Scientist: Which surface does the binder cover on this ribonuclease HI family protein from a Chloroflexia bacterium?

Colleague: An exposed strand, with the loops and helices beside it. All structures and binding outcomes here are computed predictions, not measurements.

Scientist: The target sequence is MGSARPPVAPSPPPRKPARAVPGANYTLVFDGGSLGNPGKGYGSYEIVSPGGSLAARRVEFGNGMTNNQAEFRALLAGLEDLLERVGPSASELSIAIRGDSQLVIRGLTGEWRVKHPGLQPLHRQAGDMLKRFGSVDLAWHPRRESVRTFGH

The starting binder, a 72-residue minibinder, is QADFYEFNLGDPAHQREFRAFLRRLKAEGREARLDEASMPGGPERLAALLRNPDRPLSPEDGVPNVVVPRRR

Structure prediction before any mutation:
């Protein structure tokens, strides 16, 4: 009795890796949100280089979190991961950061001043981590890029 | 450039802060916009609240993300 391959049920398309930004040593893409606003927070990030994906993670943040807090925490999780991988070499590296949060991107470029006390510590922490890199390219990308990479 | 504010209107203390913020914006003649769909009543709800900051607030107003363009 020979083996037969059963038909495979349709599955959702595989998630696509984040696009590496040309000229950056690393590209970090992040997305965060909450179920309810505020609600249960979650985030995702991916770190890529021209050679491929180095890390992709989904993280749960707990309850009582706004969408914006979750966006910052997703970025912080990705930055912590990258800094652990590169260590002191960070000061010689260029990174590109992409996300669909106007607040996180514009807050970190200085285009928007963040006035909310619940966001200010997260904004400061992210800014301090970015200063450890030789150069940082922050840019917003549309939500469809987050859906492409993370499915949400 | 602009200033970004976020208020969790499920919290009564934040409701008071938001009302004080709206009164300040109105007194200064400042324009304000919502970022993203952060209030269920949308930009029209924010505009109504700016016209009369004493309007009732509720947790159902959500978590307004308000962008205030800076004057020179």
């Amino acid at each position: 009795m020979g083996s037969a391959r059963p038909p495979v049920a349709p599955s959702p398309p595989p998630r696509k890796p984040a696009r590496a930004v040309p000229g950056a040593n690393y590209t970090l893409v992040f997305d965060g949100g909450s179920l309810g606003n505020p609600g249960k927070g979650y985030g995702s990030y991916e770190i890529v280089s021209p050679g491929g994906s180095l890390a992709a993670r989904r993280v749960e943040f707990g309850n009582g979190m706004t969408n914006n807090q979750a966006e910052f925490r997703a970025l912080l999780a990705g930055l912590e991961d990258l800094l652990e991988r590169v260590g002191p070499s960070a000061s010689e590296l260029s990174i590109a950061i992409r996300g669909d949060s106007q607040l996180v991107i514009r807050g970190l470029t200085g285009e928007w001043r963040v006035k909310h006390p619940g966001l200010q510590p997260l904004h400061r922490q992210a800014g301090d981590m970015l200063k450890r890199f030789g150069s940082v390219d922050l840019a917003w990308h549309p939500r469809r890029e987050s859906v492409r990479t993370f499915g949400h | 450039q602009a200033d970004f504010y976020e208020f969790n209107l499920g919290d009564p203390a934040h409701q008071r802060e938001f009302r004080a913020f709206l009164r300040r914006l109105k007194a200064e003649g400042r324009e304000a916009r919502l970022d993203e769909a952060s209030m269920p009543g949308g930009p029209e709800r924010l505009a109504a609240l700016l016209r009369n900051p004493d309007r009732p607030l509720s947790p159902e107003d959500g978590v307004p993300n308000v962008v205030v363009p800076r004057r020179r």

How do they meet?

Colleague: The binder's first strand pairs with the target's, A2 and F4 making backbone hydrogen bonds along target E111, R113 and K115. The binder's second strand and loops touch the surrounding surface.

Scientist: The first step is E6M/D35L. Is it worth making?

Colleague: Not for binding; little change is expected. Binder E6 touches target T66 and H116 and hydrogen-bonds to N68. Methionine gives up that bond and T66, but lies against N68, H116 and L119. Binder position 35 touches target W112 either way. Nonpolar contact may offset the lost bond. The start remains the running best.

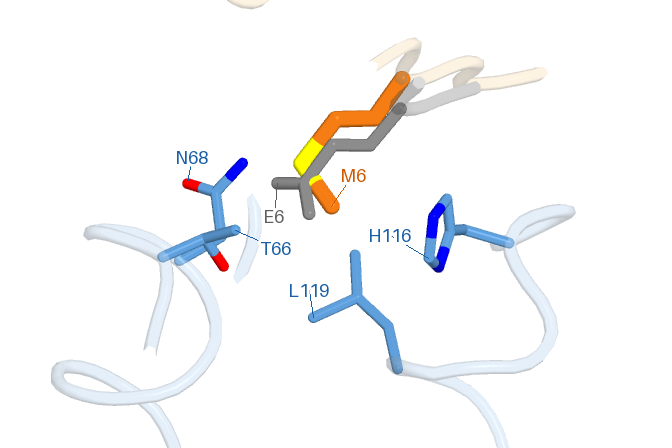
E6M near target T66, N68, H116 and L119, with the old side chain gray, the new one orange and target residues blue, as in all close-ups. Only one of the repeated predictions is pictured each time, with dashes for its possible hydrogen bonds; the text goes by what most predictions agree on, which may be fewer bonds.

Scientist: If the running best acquires F4Y/Y5F, which way does binding move?

Colleague: Downward, most likely, and the variant cannot be placed reliably. Binder F4 nestles against target L103 and W112, while Y5 rests on target K115. The substitutions move a hydroxyl from one ring to the other, and it may suit the hydrophobic patch poorly.

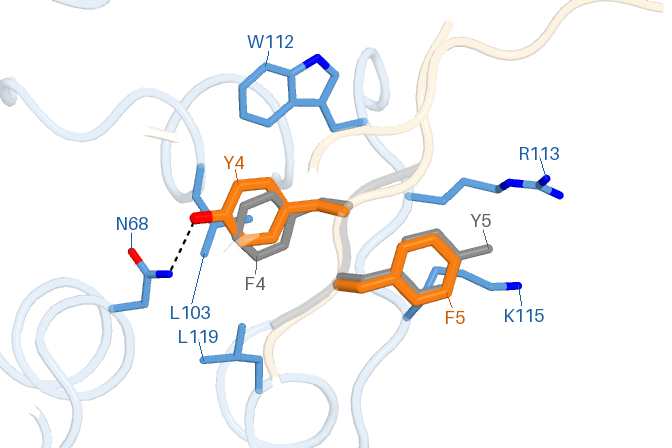
F4Y/Y5F with target L103, W112, R113 and K115.

Scientist: What would you expect D3E/V63I to do to binding?

Colleague: Probably weaken it. Binder D3 forms a salt bridge with target R113, and V63 touches target N37. Both substitutions keep their chemistry but add a carbon, so fit may matter, though the new pose is too uncertain to tell.

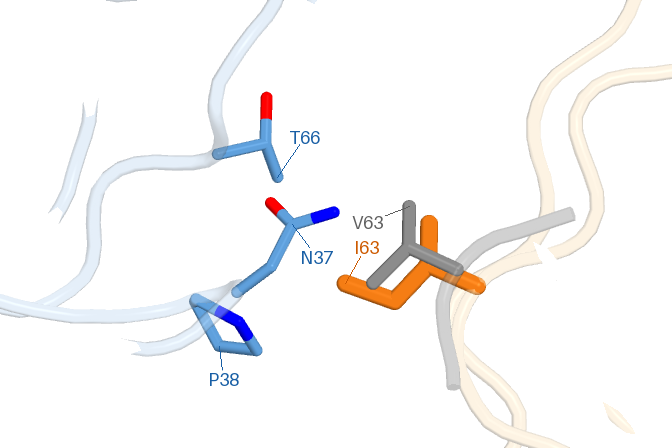
V63I beside target N37, P38 and T66.

Scientist: Sort A2Q/H14T: stronger binder, weaker binder or no change?

Colleague: A much weaker binder, by prediction. Binder A2 bonds to target E111 and R113 through its backbone, and H14, in the first helix, has no lasting contact. Glutamine could in principle keep those bonds, so the old contacts don't explain the drop, and no dependable new pose emerges.

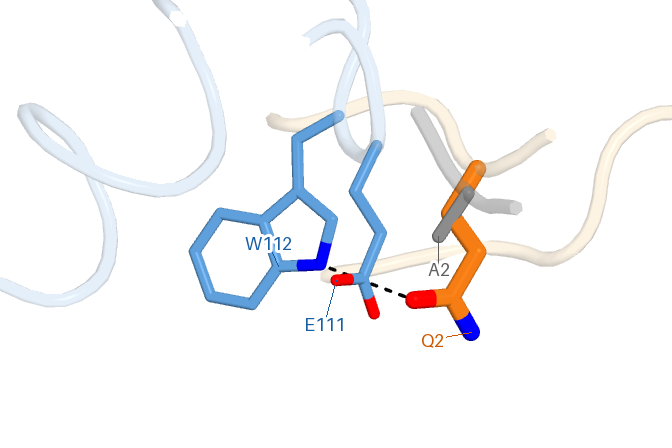
A2Q next to target E111 and W112.

Scientist: Is H14E/E36Q favourable for binding?

Colleague: Yes, it is predicted to be. The binder's new E14 just grazes target H116. Its loop residue E36 brushes target D100 and Q102, whereas Q36 makes no consistent contact. Removing a negative charge near D100 may help, as may offering a carboxylate to H116. Both substitutions go into the running best.

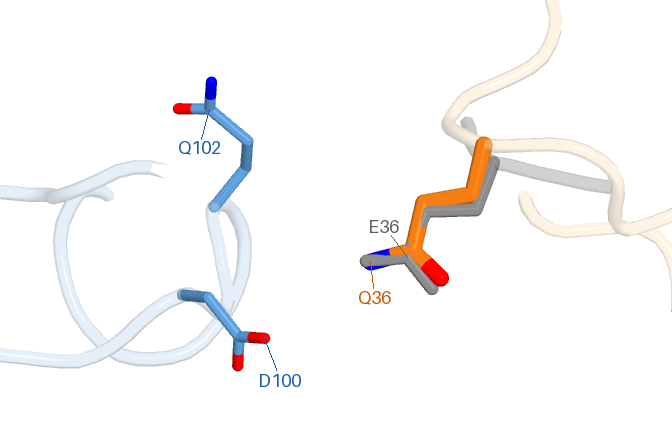
E36Q near target D100 and Q102.

Scientist: Would V63S/V67Y be worth it?

Colleague: Probably not; predicted binding falls steeply, leaving the pose unresolved. Binder V63 meets target N37, and V67, on the second strand, meets target W112. Serine offers less nonpolar surface, and tyrosine may crowd the tryptophan.

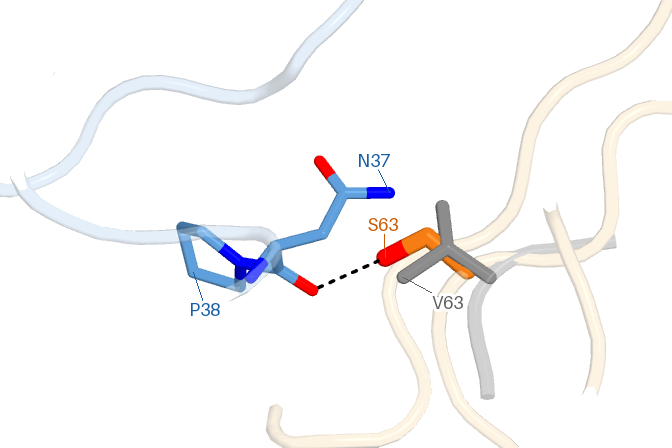
V63S by target N37 and P38.

Scientist: Suppose the running best takes E6R/R70M. Where does binding go?

Colleague: Far down, most likely, with no trustworthy placement. Binder R70 lies against target R113, so methionine would remove a like-charge pairing. But E6R puts a long, positive side chain where glutamate bonds to target N68 and touches T66, H116 and L119, which may outweigh any relief.

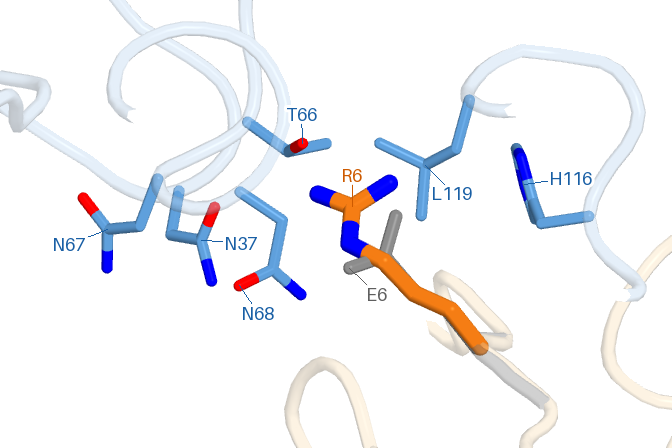
E6R, laid onto the earlier design's pose, among target T66, N68, H116 and L119.

Scientist: What should D3W/Y5F do to binding, if anything?

Colleague: Probably weaken it greatly. Binder D3 and Y5 both touch target K115, and D3 pairs with R113. Tryptophan cannot make that salt bridge, and phenylalanine drops a hydroxyl, so this basic patch may lose the polar partners it suits. The new contacts are uncertain.

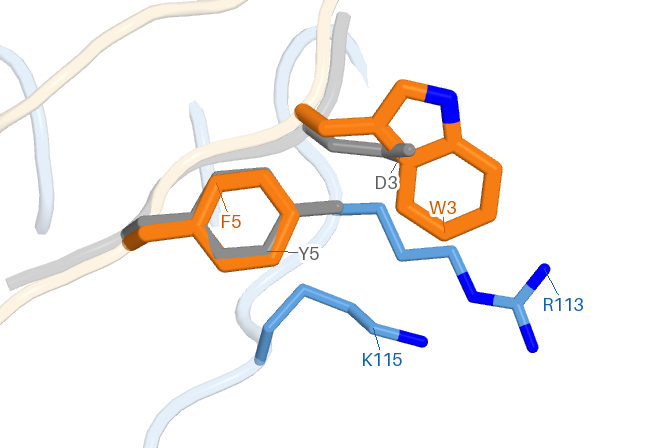
D3W/Y5F facing target R113 and K115.

Scientist: Where does D3P/R70V belong: stronger, weaker or unchanged?

Colleague: Much weaker, in the prediction, with no settled pose. Both binder residues contact target R113. Valine removes the positive charge beside it, but proline removes the salt bridge and may distort the pairing strand.

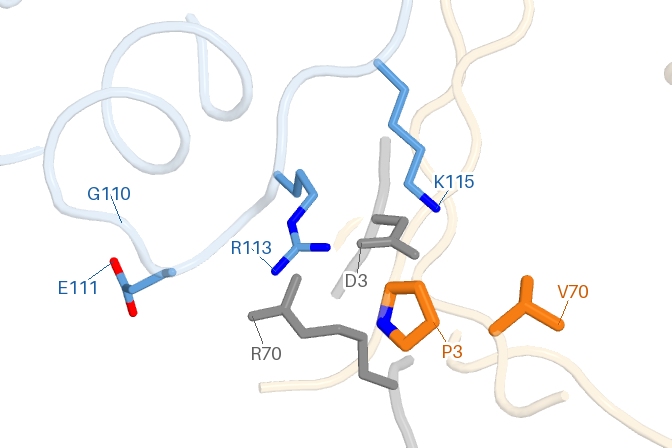
D3P/R70V around target E111, R113 and K115.

Scientist: Does D3Q/N65T favour binding?

Colleague: No, it is predicted to be strongly unfavourable. Glutamine lacks the charge that binder D3 offers target R113. Threonine, shorter than binder N65, may miss the hydrogen bond to target N68. Without a credible pose, either could be responsible.

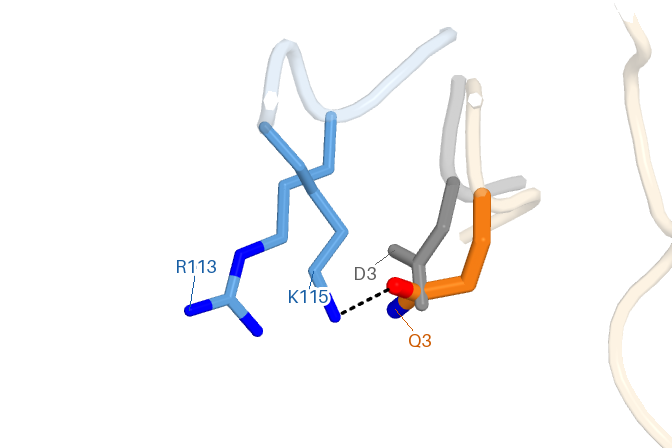
D3Q alongside target R113 and K115.

Scientist: Is there anything to gain from E6L/R70Y?

Colleague: Probably not; a large loss of binding is predicted, and the arrangement is unclear. Leucine cannot make binder E6's hydrogen bond to target N68, but neither can methionine, which appears tolerated. Leucine's branched shape, or a tyrosine ring replacing binder R70 against target R113, may be the difficulty.

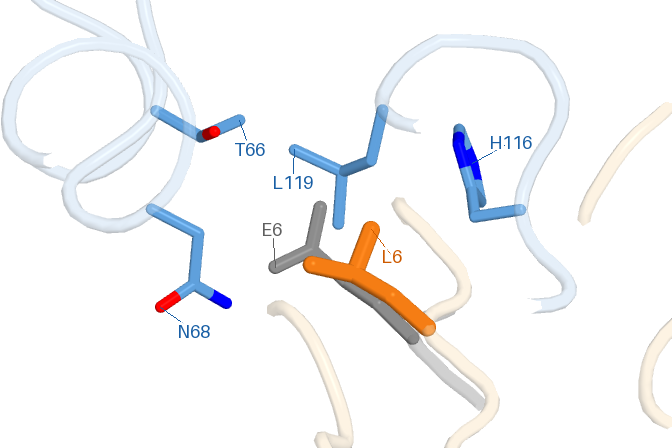
E6L amid target T66, N68, H116 and L119.

Scientist: With Y5H/R33S in the running best, which direction does binding take?

Colleague: Upward, most likely. Binder H5 rests on target K115 as tyrosine does. Binder R33 sits near the like-charged target R106, while serine makes no regular contact, which may relieve repulsion. Elsewhere, binder E14 now lies against target H116 and hydrogen-bonds to it, while binder F4, E6 and D35 lose touch with target L119, T66 and W112, respectively. Neither substitution can be credited alone, and both are carried forward.

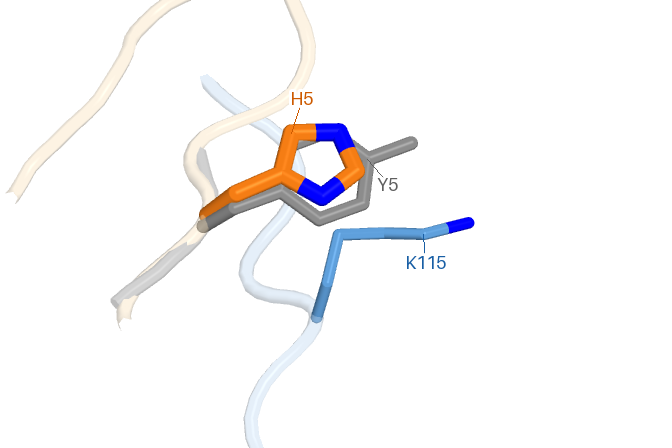
Y5H against target K115.

Scientist: What effect do you expect from A2Y/E14H?

Colleague: Probably far weaker binding, with no reliable pose. Restoring histidine at binder position 14 removes the carboxylate that bonds to target H116. Tyrosine adds bulk where binder A2 pairs with target E111 and R113, and may disturb that pairing.

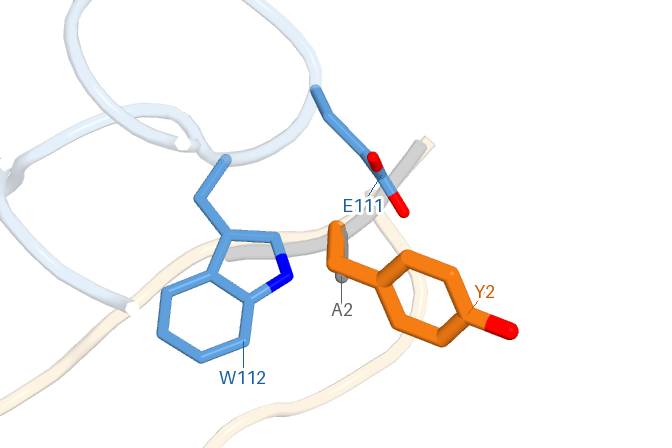
A2Y close to target E111 and W112.

Scientist: How would you class A2T/F4P: stronger, weaker or the same?

Colleague: Far weaker, as modelled, and its position is doubtful. Proline lacks the backbone NH that binder F4 brings to strand pairing, and has no aromatic ring for target L103 and W112. That is a plausible cause, though threonine also changes the paired strand.

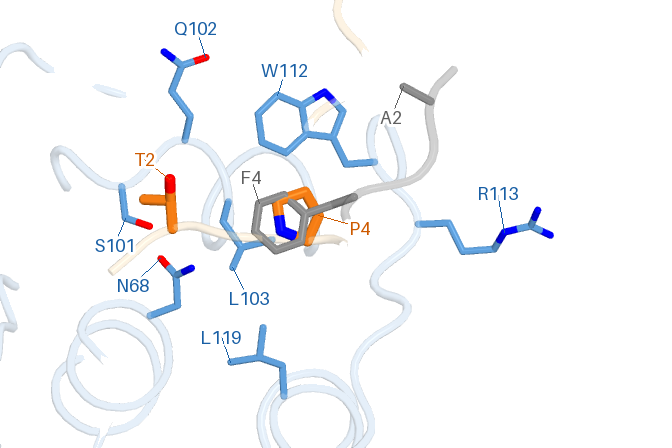
F4P/A2T, laid onto the earlier design's pose, near target L103, W112 and R113.

Scientist: Would F4E/V67D be a favourable change?

Colleague: No, the prediction is very unfavourable, with no convincing pose. Binder F4 and V67 both cover target W112, and F4 also reaches L103. Carboxylates there would presumably shed water at a cost the hydrophobic patch cannot repay.

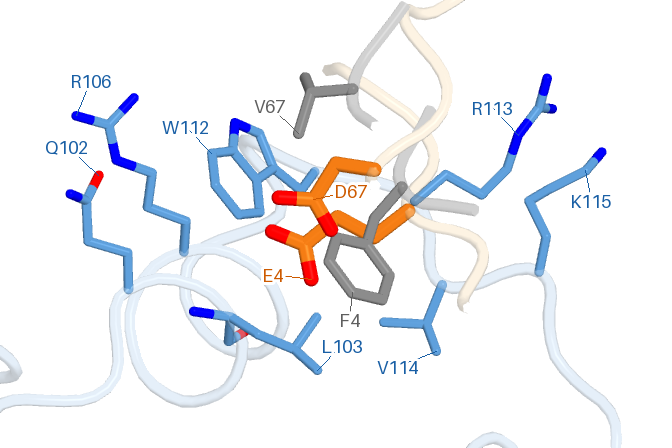
F4E/V67D, laid onto the earlier design's pose, by target L103, R106 and W112.

Scientist: And is E14M/V67H worthwhile?

Colleague: Probably not; binding is expected to drop sharply. Methionine cannot reproduce binder E14's hydrogen bond to target H116, and histidine is larger and more polar than binder V67 against target W112. Either could matter, as the pose is undetermined.

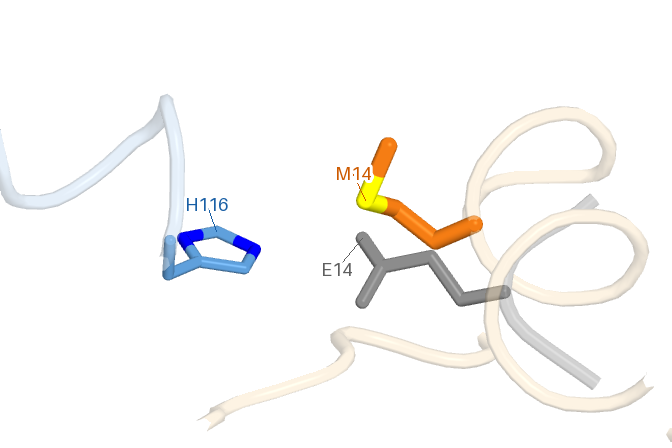
E14M beside target H116.

Scientist: If A2H/F4I enters the running best, how does binding shift?

Colleague: Downward, most likely, although both binder positions keep their backbone bonds. H2 adds contact with target W112, and I4 touches target L103, W112 and now V114. Binder D3 and D35 also gain contact with target R113 and W112, respectively. These gains don't explain the decline; perhaps a flat ring fits the patch better than isoleucine.

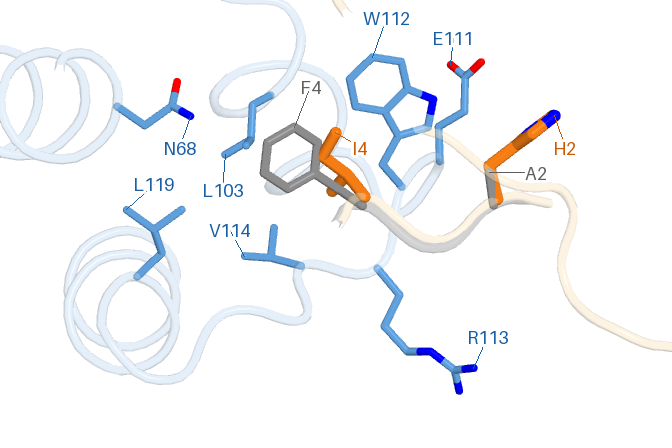
F4I/A2H with target L103, E111, W112 and V114.

Scientist: What would D3Y/N8F do to binding strength?

Colleague: Probably reduce it a great deal. Tyrosine gives up binder D3's salt bridge with target R113, and phenylalanine enlarges binder N8, a loop residue touching target P38. The lost charge is a reasonable suspect, but the pose is too unsure to confirm it.

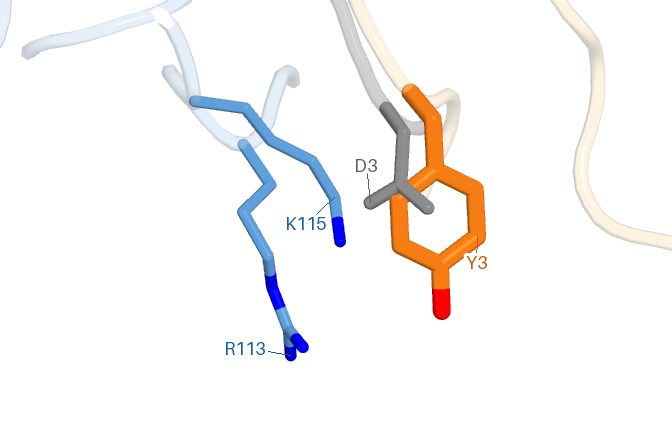
D3Y near target R113 and K115.

Scientist: Which bin does H5E/E6V go in: stronger, weaker or no change?

Colleague: Weaker, by prediction. Binder E5 gains a salt bridge with target K115, and D35 regains target W112. But binder V6 keeps only target H116, losing L119 and the bond to N68. Binder F4 also loses its backbone bond to K115, and E14 its hold on H116. The new salt bridge apparently cannot make up for those losses.

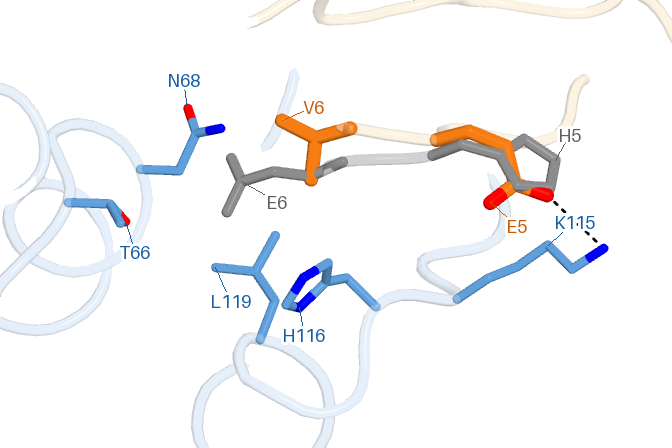
E6V/H5E among target N68, K115, H116 and L119.

Scientist: Which design is best overall?

Colleague: The one carrying Y5H/H14E/R33S/E36Q. It is predicted to bind far better than the start, with a confidently modelled interface.

Its sequence is QADFHEFNLGDPAEQREFRAFLRRLKAEGREASLDQASMPGGPERLAALLRNPDRPLSPEDGVPNVVVPRRR

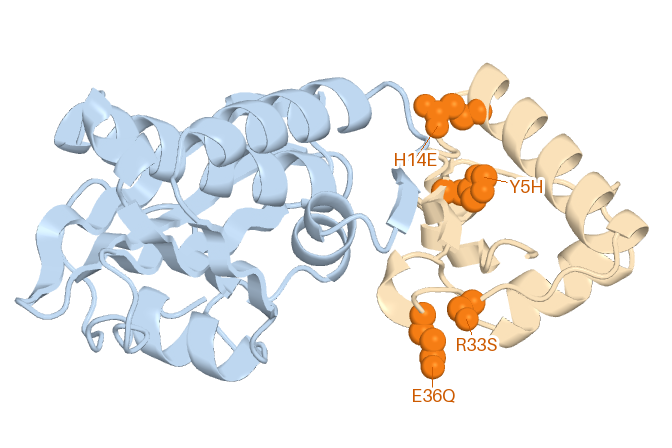
The whole final complex, with the target pale blue, the binder pale orange and side chains that differ from the start as orange spheres.

Scientist: So what does this target want from a binder?

Colleague: The predictions favour a strand paired along target E111 to K115, with small alanine at binder position 2, aspartate at 3 for target R113, and phenylalanine at 4 for L103 and W112. Binder position 5 suits histidine against target K115. Position 6 suits a long, unbranched side chain reaching target N68, H116 and L119: glutamate, or possibly methionine.

Around that strand, they favour binder E14 for target H116, V67 for W112, N65 for N68, and V63 and N8 for N37 and P38. Neutral residues at binder positions 33 and 36 may avoid repulsion from target R106 and D100, although every variant replacing binder R70, also beside a like charge, fares much worse.

They disfavour proline in the pairing strand, charges against the hydrophobic patch, and extra bulk at binder positions 2, 3 and 67. Since the substitutions come in pairs, each preference is an inference.